Biochemist: The target is ADP-ribose pyrophosphatase from Cytophagales: MEKQVEVTVSAIIFNSKHEVLLCQSSKWNNQWVIPGGHVEYSEKLEDALKREVLEETGLNVRDISIASLQESIDSDSFHQPRHMLFIDYFCNTDEVDVQLNDEADRFEWVD

The starting antibody Fv, numbered sequentially along each chain, is: VH: EVQLVQSGAEVKKPGESLRISCKGSGYIFKLNYTTWVRQMPGKGLEWMGRILPILSETNYSPSFQGHVTISADKSISTAYLQWSSLKASDTAMYYCARKFVGKIPYLDYWGQGTLVTVSS VL: DIQMTQSPSSLSASVGDRVTITCRASQSIDDDLNWYQQKPGKAPKLLIYAASLLQSGVPSRFSGSGSGTDFTLTISSLQPEDFATYYCQQSYKNVPWTFGQGTKVEIK

Structural biologist: All structures and binding changes here are computed, reflecting how a prediction model rates each variant's interface, and none is measured.

Biochemist: The first step combines VH G102L with VL Y49G and S56K. What do the original residues touch?

Structural biologist: VH Gly102 in CDR-H3 and VL Ser56 only graze the target, while framework VL Tyr49 hydrogen-bonds to target Ser72 and rests against Phe86. Predicted affinity falls. Leucine and lysine add little, and VL Gly49 has no steady contact, so removing the ring may contribute.

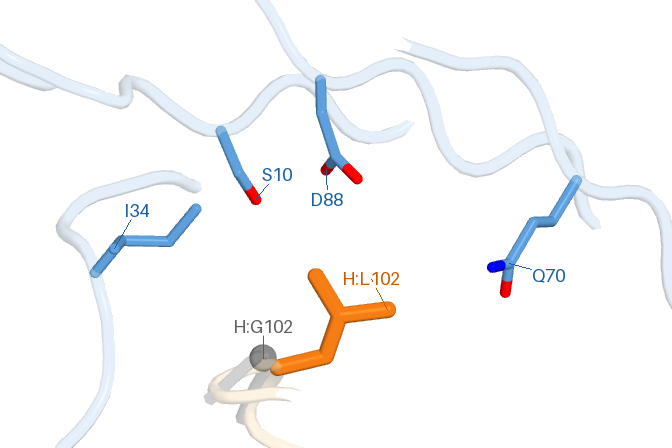
VH G102L near target Ser10, Ile34, Gln70 and Asp88, with the old side chain gray, the new one orange and the target blue. Each close-up shows one of several predicted models, with close polar atoms joined by dashes; the description keeps to bonds found in a majority of the models.

Biochemist: What about VH L55I with G102S?

Structural biologist: VH Leu55 in CDR-H2 contacts target Leu22, Trp32, Glu108 and Val110; VH Gly102 brushes Gln31 and Val33. The modelled interface improves, making this the parent sequence. Isoleucine keeps all but Leu22, and serine remains peripheral. VH Ile54 and Phe100 gain target Val20 and Ile12, respectively, suggesting a snugger hydrophobic fit.

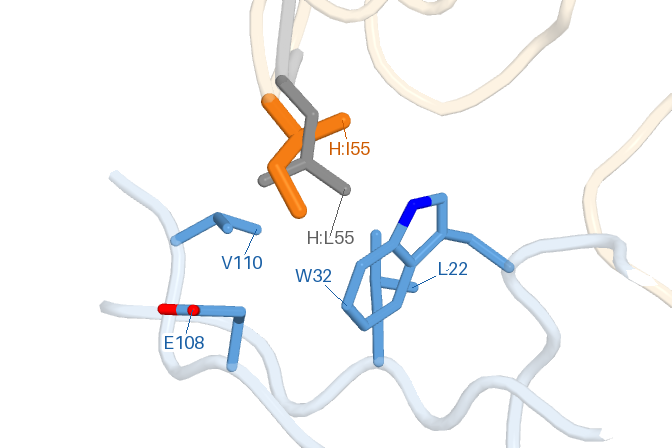
VH L55I with target Leu22, Trp32, Glu108 and Val110.

Biochemist: And VL L54R, Y92F and N94G?

Structural biologist: VL Leu54's backbone bonds to target Ser72 and Ile73, VL Tyr92 skims Asn29, and VL Asn94 hydrogen-bonds to Asn30. Computed binding is about level, so the parent stays. Arginine keeps the backbone bonds, which need no particular side chain. Phenylalanine still skims, and the bond lost with glycine seems dispensable.

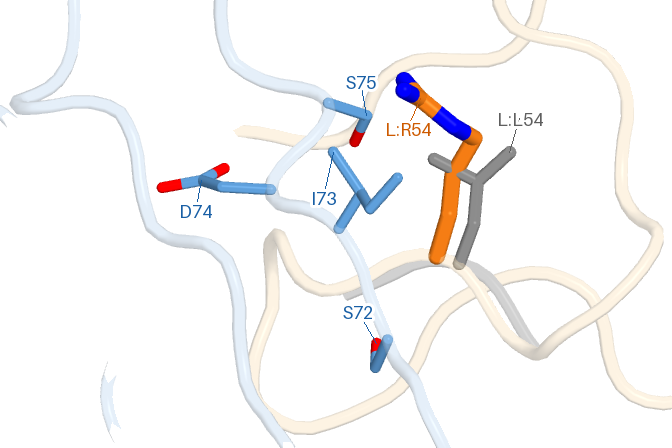
VL L54R with target Ser72, Ile73, Asp74 and Ser75.

Biochemist: How do VH E57D and VL V95L fare?

Structural biologist: VH Glu57 hydrogen-bonds to target Trp32, and VL Val95 has no stable partner. The pair is predicted to be tolerated, without displacing the parent. The shorter aspartate touches Trp32 without bonding, while leucine reaches target Asn29. Gains and losses may cancel.

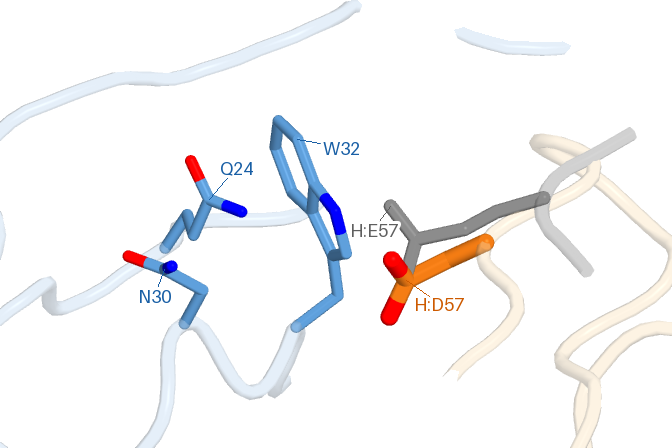
VH E57D with target Gln24, Asn30 and Trp32.

Biochemist: Suppose VL V95L comes with VL D32Y and VH Y106K instead.

Structural biologist: VL Asp32 in CDR-L1 hydrogen-bonds to target Asn29, and VH Tyr106 to Gln70. This is a predicted gain, and all three carry forward. VL Tyr32 and Tyr92 now lie against target Trp28, while VL Leu95 and VH Arg50 engage Asn29. Lysine only grazes Gln70. Aromatic packing around the tryptophan plausibly helps, though no substitution is isolated.

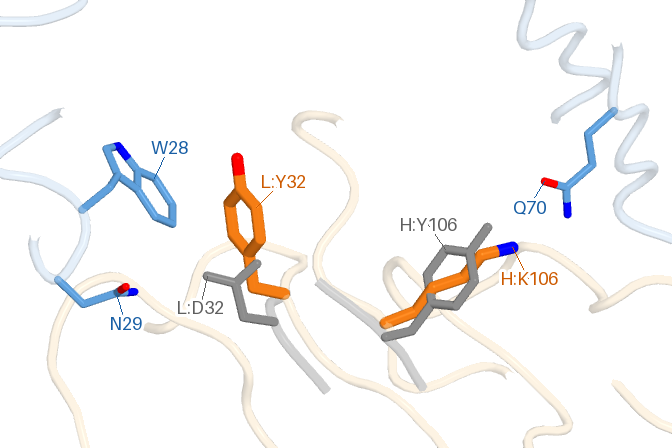
VL D32Y and VH Y106K with target Trp28, Asn29 and Gln70.

Biochemist: What happens with VH Y33L and S102T?

Structural biologist: VH Tyr33 in CDR-H1 hydrogen-bonds to the backbone of target Trp32, and VH Ser102 lightly touches Ser10, Val33 and Ile34. Computed binding goes down. Threonine settles against Ile34, but leucine loses steady contact, and the missing bond is a likely cost.

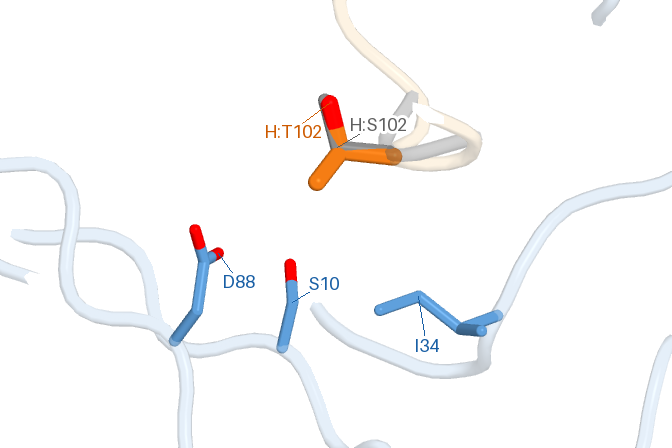
VH S102T with target Ser10, Ile34 and Asp88.

Biochemist: Then VH R50Y and F100Y?

Structural biologist: VH Arg50 hydrogen-bonds to target Asn29, backbone included, and VH Phe100 sits against Ile34 and Asp88. The predicted loss is large. VH Tyr50 makes neither bond, and VL Lys93 also loses one to Asn29. VH Tyr100 bonds to Asp88 but leaves Ile34. Weakening both a polar network and a hydrophobic contact probably outweighs the new bond.

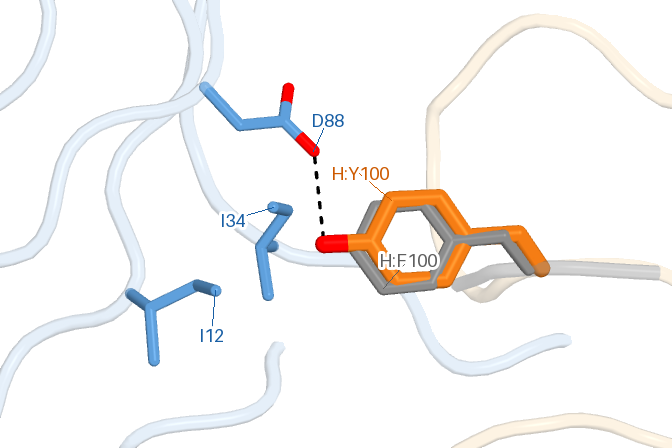
VH F100Y with target Ile12, Ile34 and Asp88.

Biochemist: What do VH L31F and K103E do?

Structural biologist: VH Leu31 skims target Val20 and Leu22. VH Lys103 forms salt bridges with target Glu56 and Glu103 and bonds to the Gly36 backbone. The modelled interface deteriorates. Phenylalanine makes fuller hydrophobic contact, but the new glutamate faces both acids, so repulsion probably dominates.

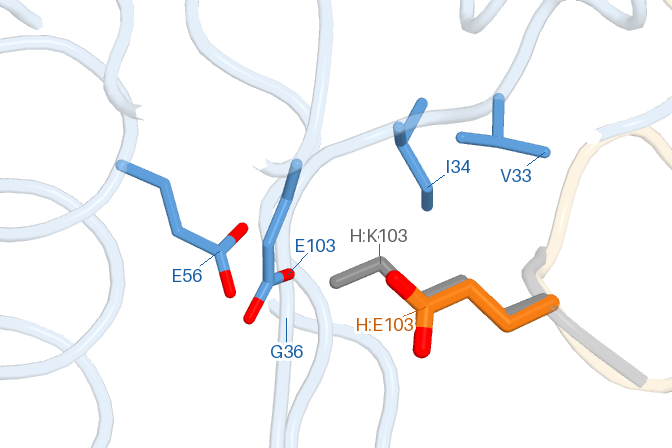
VH K103E with target Val33, Ile34, Gly36, Glu56 and Glu103.

Biochemist: How about VH L52F and I54V with VL S52N?

Structural biologist: VH Leu52 leans on target Trp32, VH Ile54 on Val110 and Asp111, and VL Ser52 grazes Asp74 and Arg82. Predicted affinity falls. Phenylalanine adds Leu22 and asparagine meets Arg82, but valine gives up Asp111, and VH Phe100 leaves target Ile34. These mixed changes give no clear explanation.

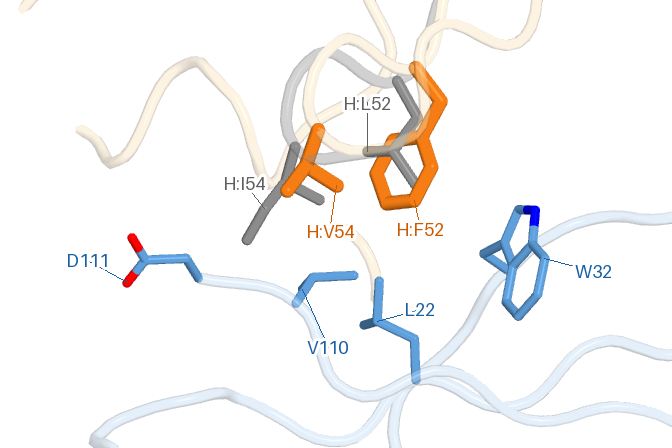
VH I54V and L52F with target Leu22, Trp32, Val110 and Asp111.

Biochemist: And VH Y33F with I104V?

Structural biologist: VH Tyr33 bonds to the target Trp32 backbone, and VH Ile104 contacts Phe86. The combination is predicted to be damaging. Valine retains Phe86. Phenylalanine touches target Gln31 but lacks the hydroxyl for the bond, suggesting that a ring alone is insufficient.

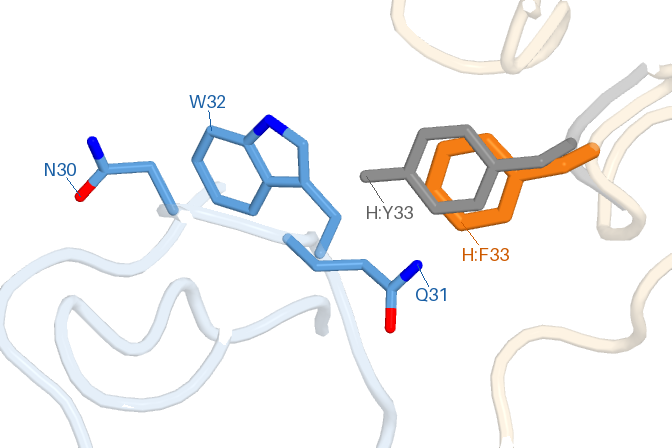
VH Y33F with target Asn30, Gln31 and Trp32.

Biochemist: What about VH I104L with VL Y32M and Y92T?

Structural biologist: VH Ile104 meets target Phe86, and both VL tyrosines rest on Trp28. Computed binding goes down. Leucine and methionine keep their partners, but threonine disengages, and bonds from VH Arg50 and VL Lys93 to target Asn29 disappear. The tyrosines may help position that target loop.

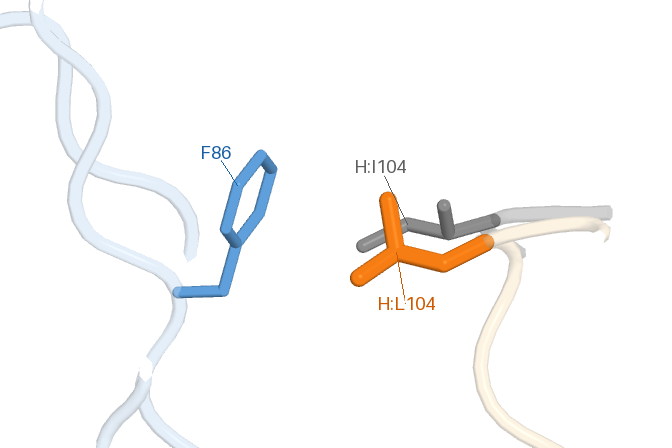
VH I104L with target Phe86.

Biochemist: Next come VH P105N and VL S91T.

Structural biologist: VH Pro105 has no steady contact in this parent, and VL Ser91 just brushes target Trp28. The pair is predicted to be advantageous and becomes the parent sequence. Threonine stays marginal, but asparagine hydrogen-bonds to target Gln31, which VH Tyr33, VH Lys99 and VL Trp97 also engage again. Its amide can bond where proline's side chain cannot, which may organize this cluster.

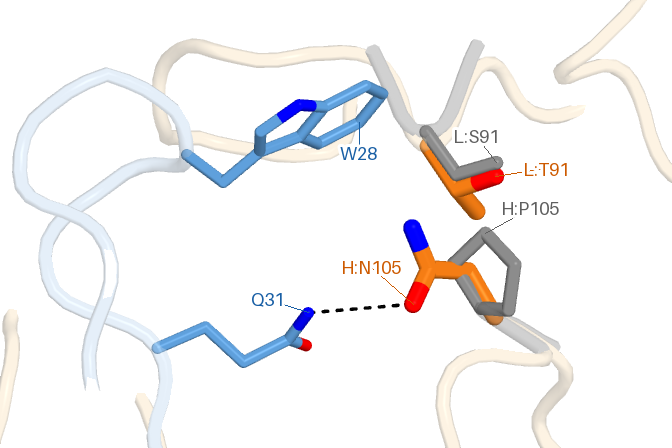
VH P105N and VL S91T with target Trp28 and Gln31.

Biochemist: What comes of VL S52A and L54H?

Structural biologist: In CDR-L2, VL Ser52 skims target Asp74, His79 and Arg82, and VL Leu54's backbone bonds to Ser72. Predicted affinity is essentially unchanged, and the parent stands. Alanine stays peripheral, while histidine keeps the bond and adds Ile73 and Asp74. Again the backbone seems to matter most here.

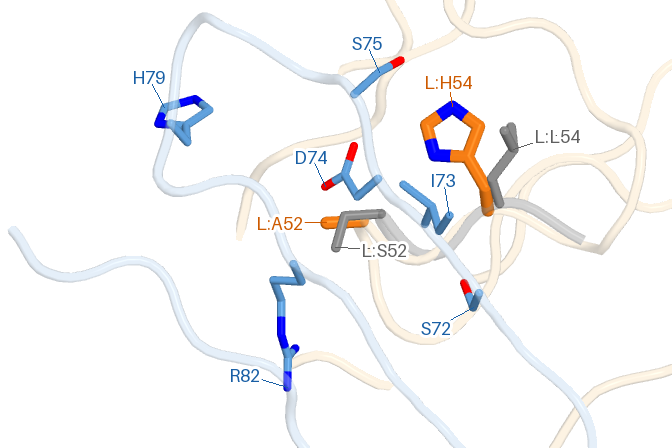
VL L54H and S52A with target Ser72, Ile73, Asp74, Ser75, His79 and Arg82.

Biochemist: And VH L52V with VL Y32F and Y92L?

Structural biologist: VH Leu52 contacts target Trp32, and the VL tyrosines contact Trp28. The result is a predicted loss. Phenylalanine holds Trp28, but VL Leu92 trades it for a backbone bond to Asn29, and valine hardly reaches Trp32. Thinner coverage of both tryptophans is a plausible cause.

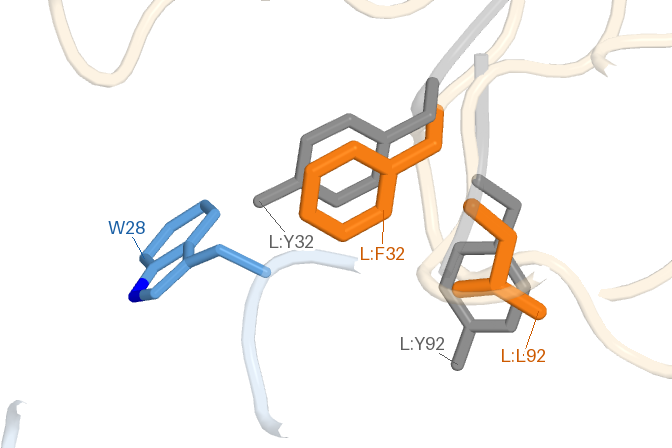
VL Y92L and Y32F with target Trp28.

Biochemist: What about VH Y33H and N105E with VL Y49M?

Structural biologist: VH Tyr33 touches target Gln31 and bonds to Trp32's backbone, VH Asn105 bonds to Gln31, and VL Tyr49 contacts Phe86. The modelled interface deteriorates. Glutamate and methionine preserve their contacts, but histidine loses the Trp32 bond, perhaps for lack of reach. VH Arg50's bonds to target Asn29 vanish too.

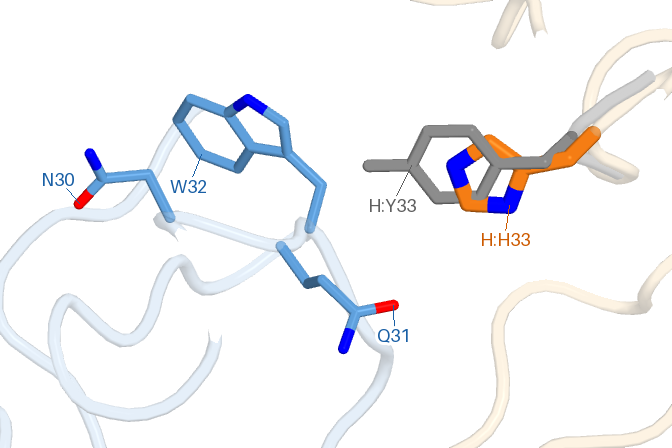
VH Y33H with target Asn30, Gln31 and Trp32.

Biochemist: Which design is best overall?

Structural biologist: The one carrying VH L55I, G102S, P105N and Y106K with VL D32Y, S91T and V95L. It shows a large predicted gain over the start, with a confidently modelled interface: VH: EVQLVQSGAEVKKPGESLRISCKGSGYIFKLNYTTWVRQMPGKGLEWMGRILPIISETNYSPSFQGHVTISADKSISTAYLQWSSLKASDTAMYYCARKFVSKINKLDYWGQGTLVTVSS VL: DIQMTQSPSSLSASVGDRVTITCRASQSIDDYLNWYQQKPGKAPKLLIYAASLLQSGVPSRFSGSGSGTDFTLTISSLQPEDFATYYCQQTYKNLPWTFGQGTKVEIK

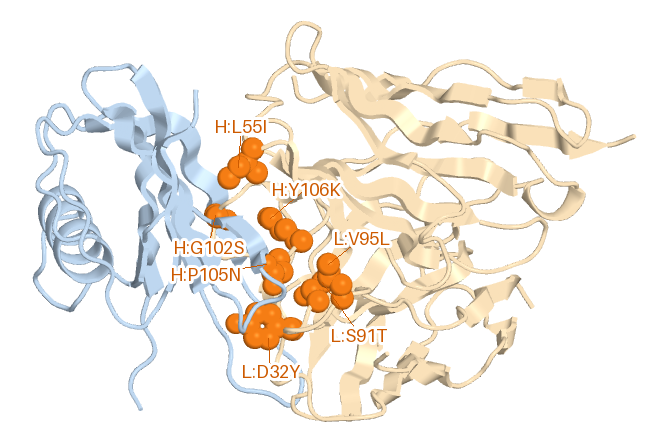
The final complex, with the target pale blue, the binder pale orange and side chains that differ from the start as orange spheres.

Biochemist: So what does this target want from a binder?

Structural biologist: The predictions favor hydrophobic cover for its tryptophans: VL Tyr32 and Tyr92 on target Trp28, and VH Leu52 and Ile55 on Trp32. They also favor VH Phe100 against target Ile12 and Ile34, and VH Ile104 and VL Tyr49 against Phe86.

The preferred polar anchors are VH Lys103 beside target Glu56 and Glu103, VH Arg50 at Asn29, VH Asn105 at Gln31, and VH Tyr33 at the Trp32 backbone. VL position 54 accepts varied side chains.

They argue against an acid at VH position 103, replacing VH Tyr33 or Arg50, going larger than serine at VH position 102, and reducing cover on the tryptophans. Because substitutions come in groups, each individual preference remains an inference.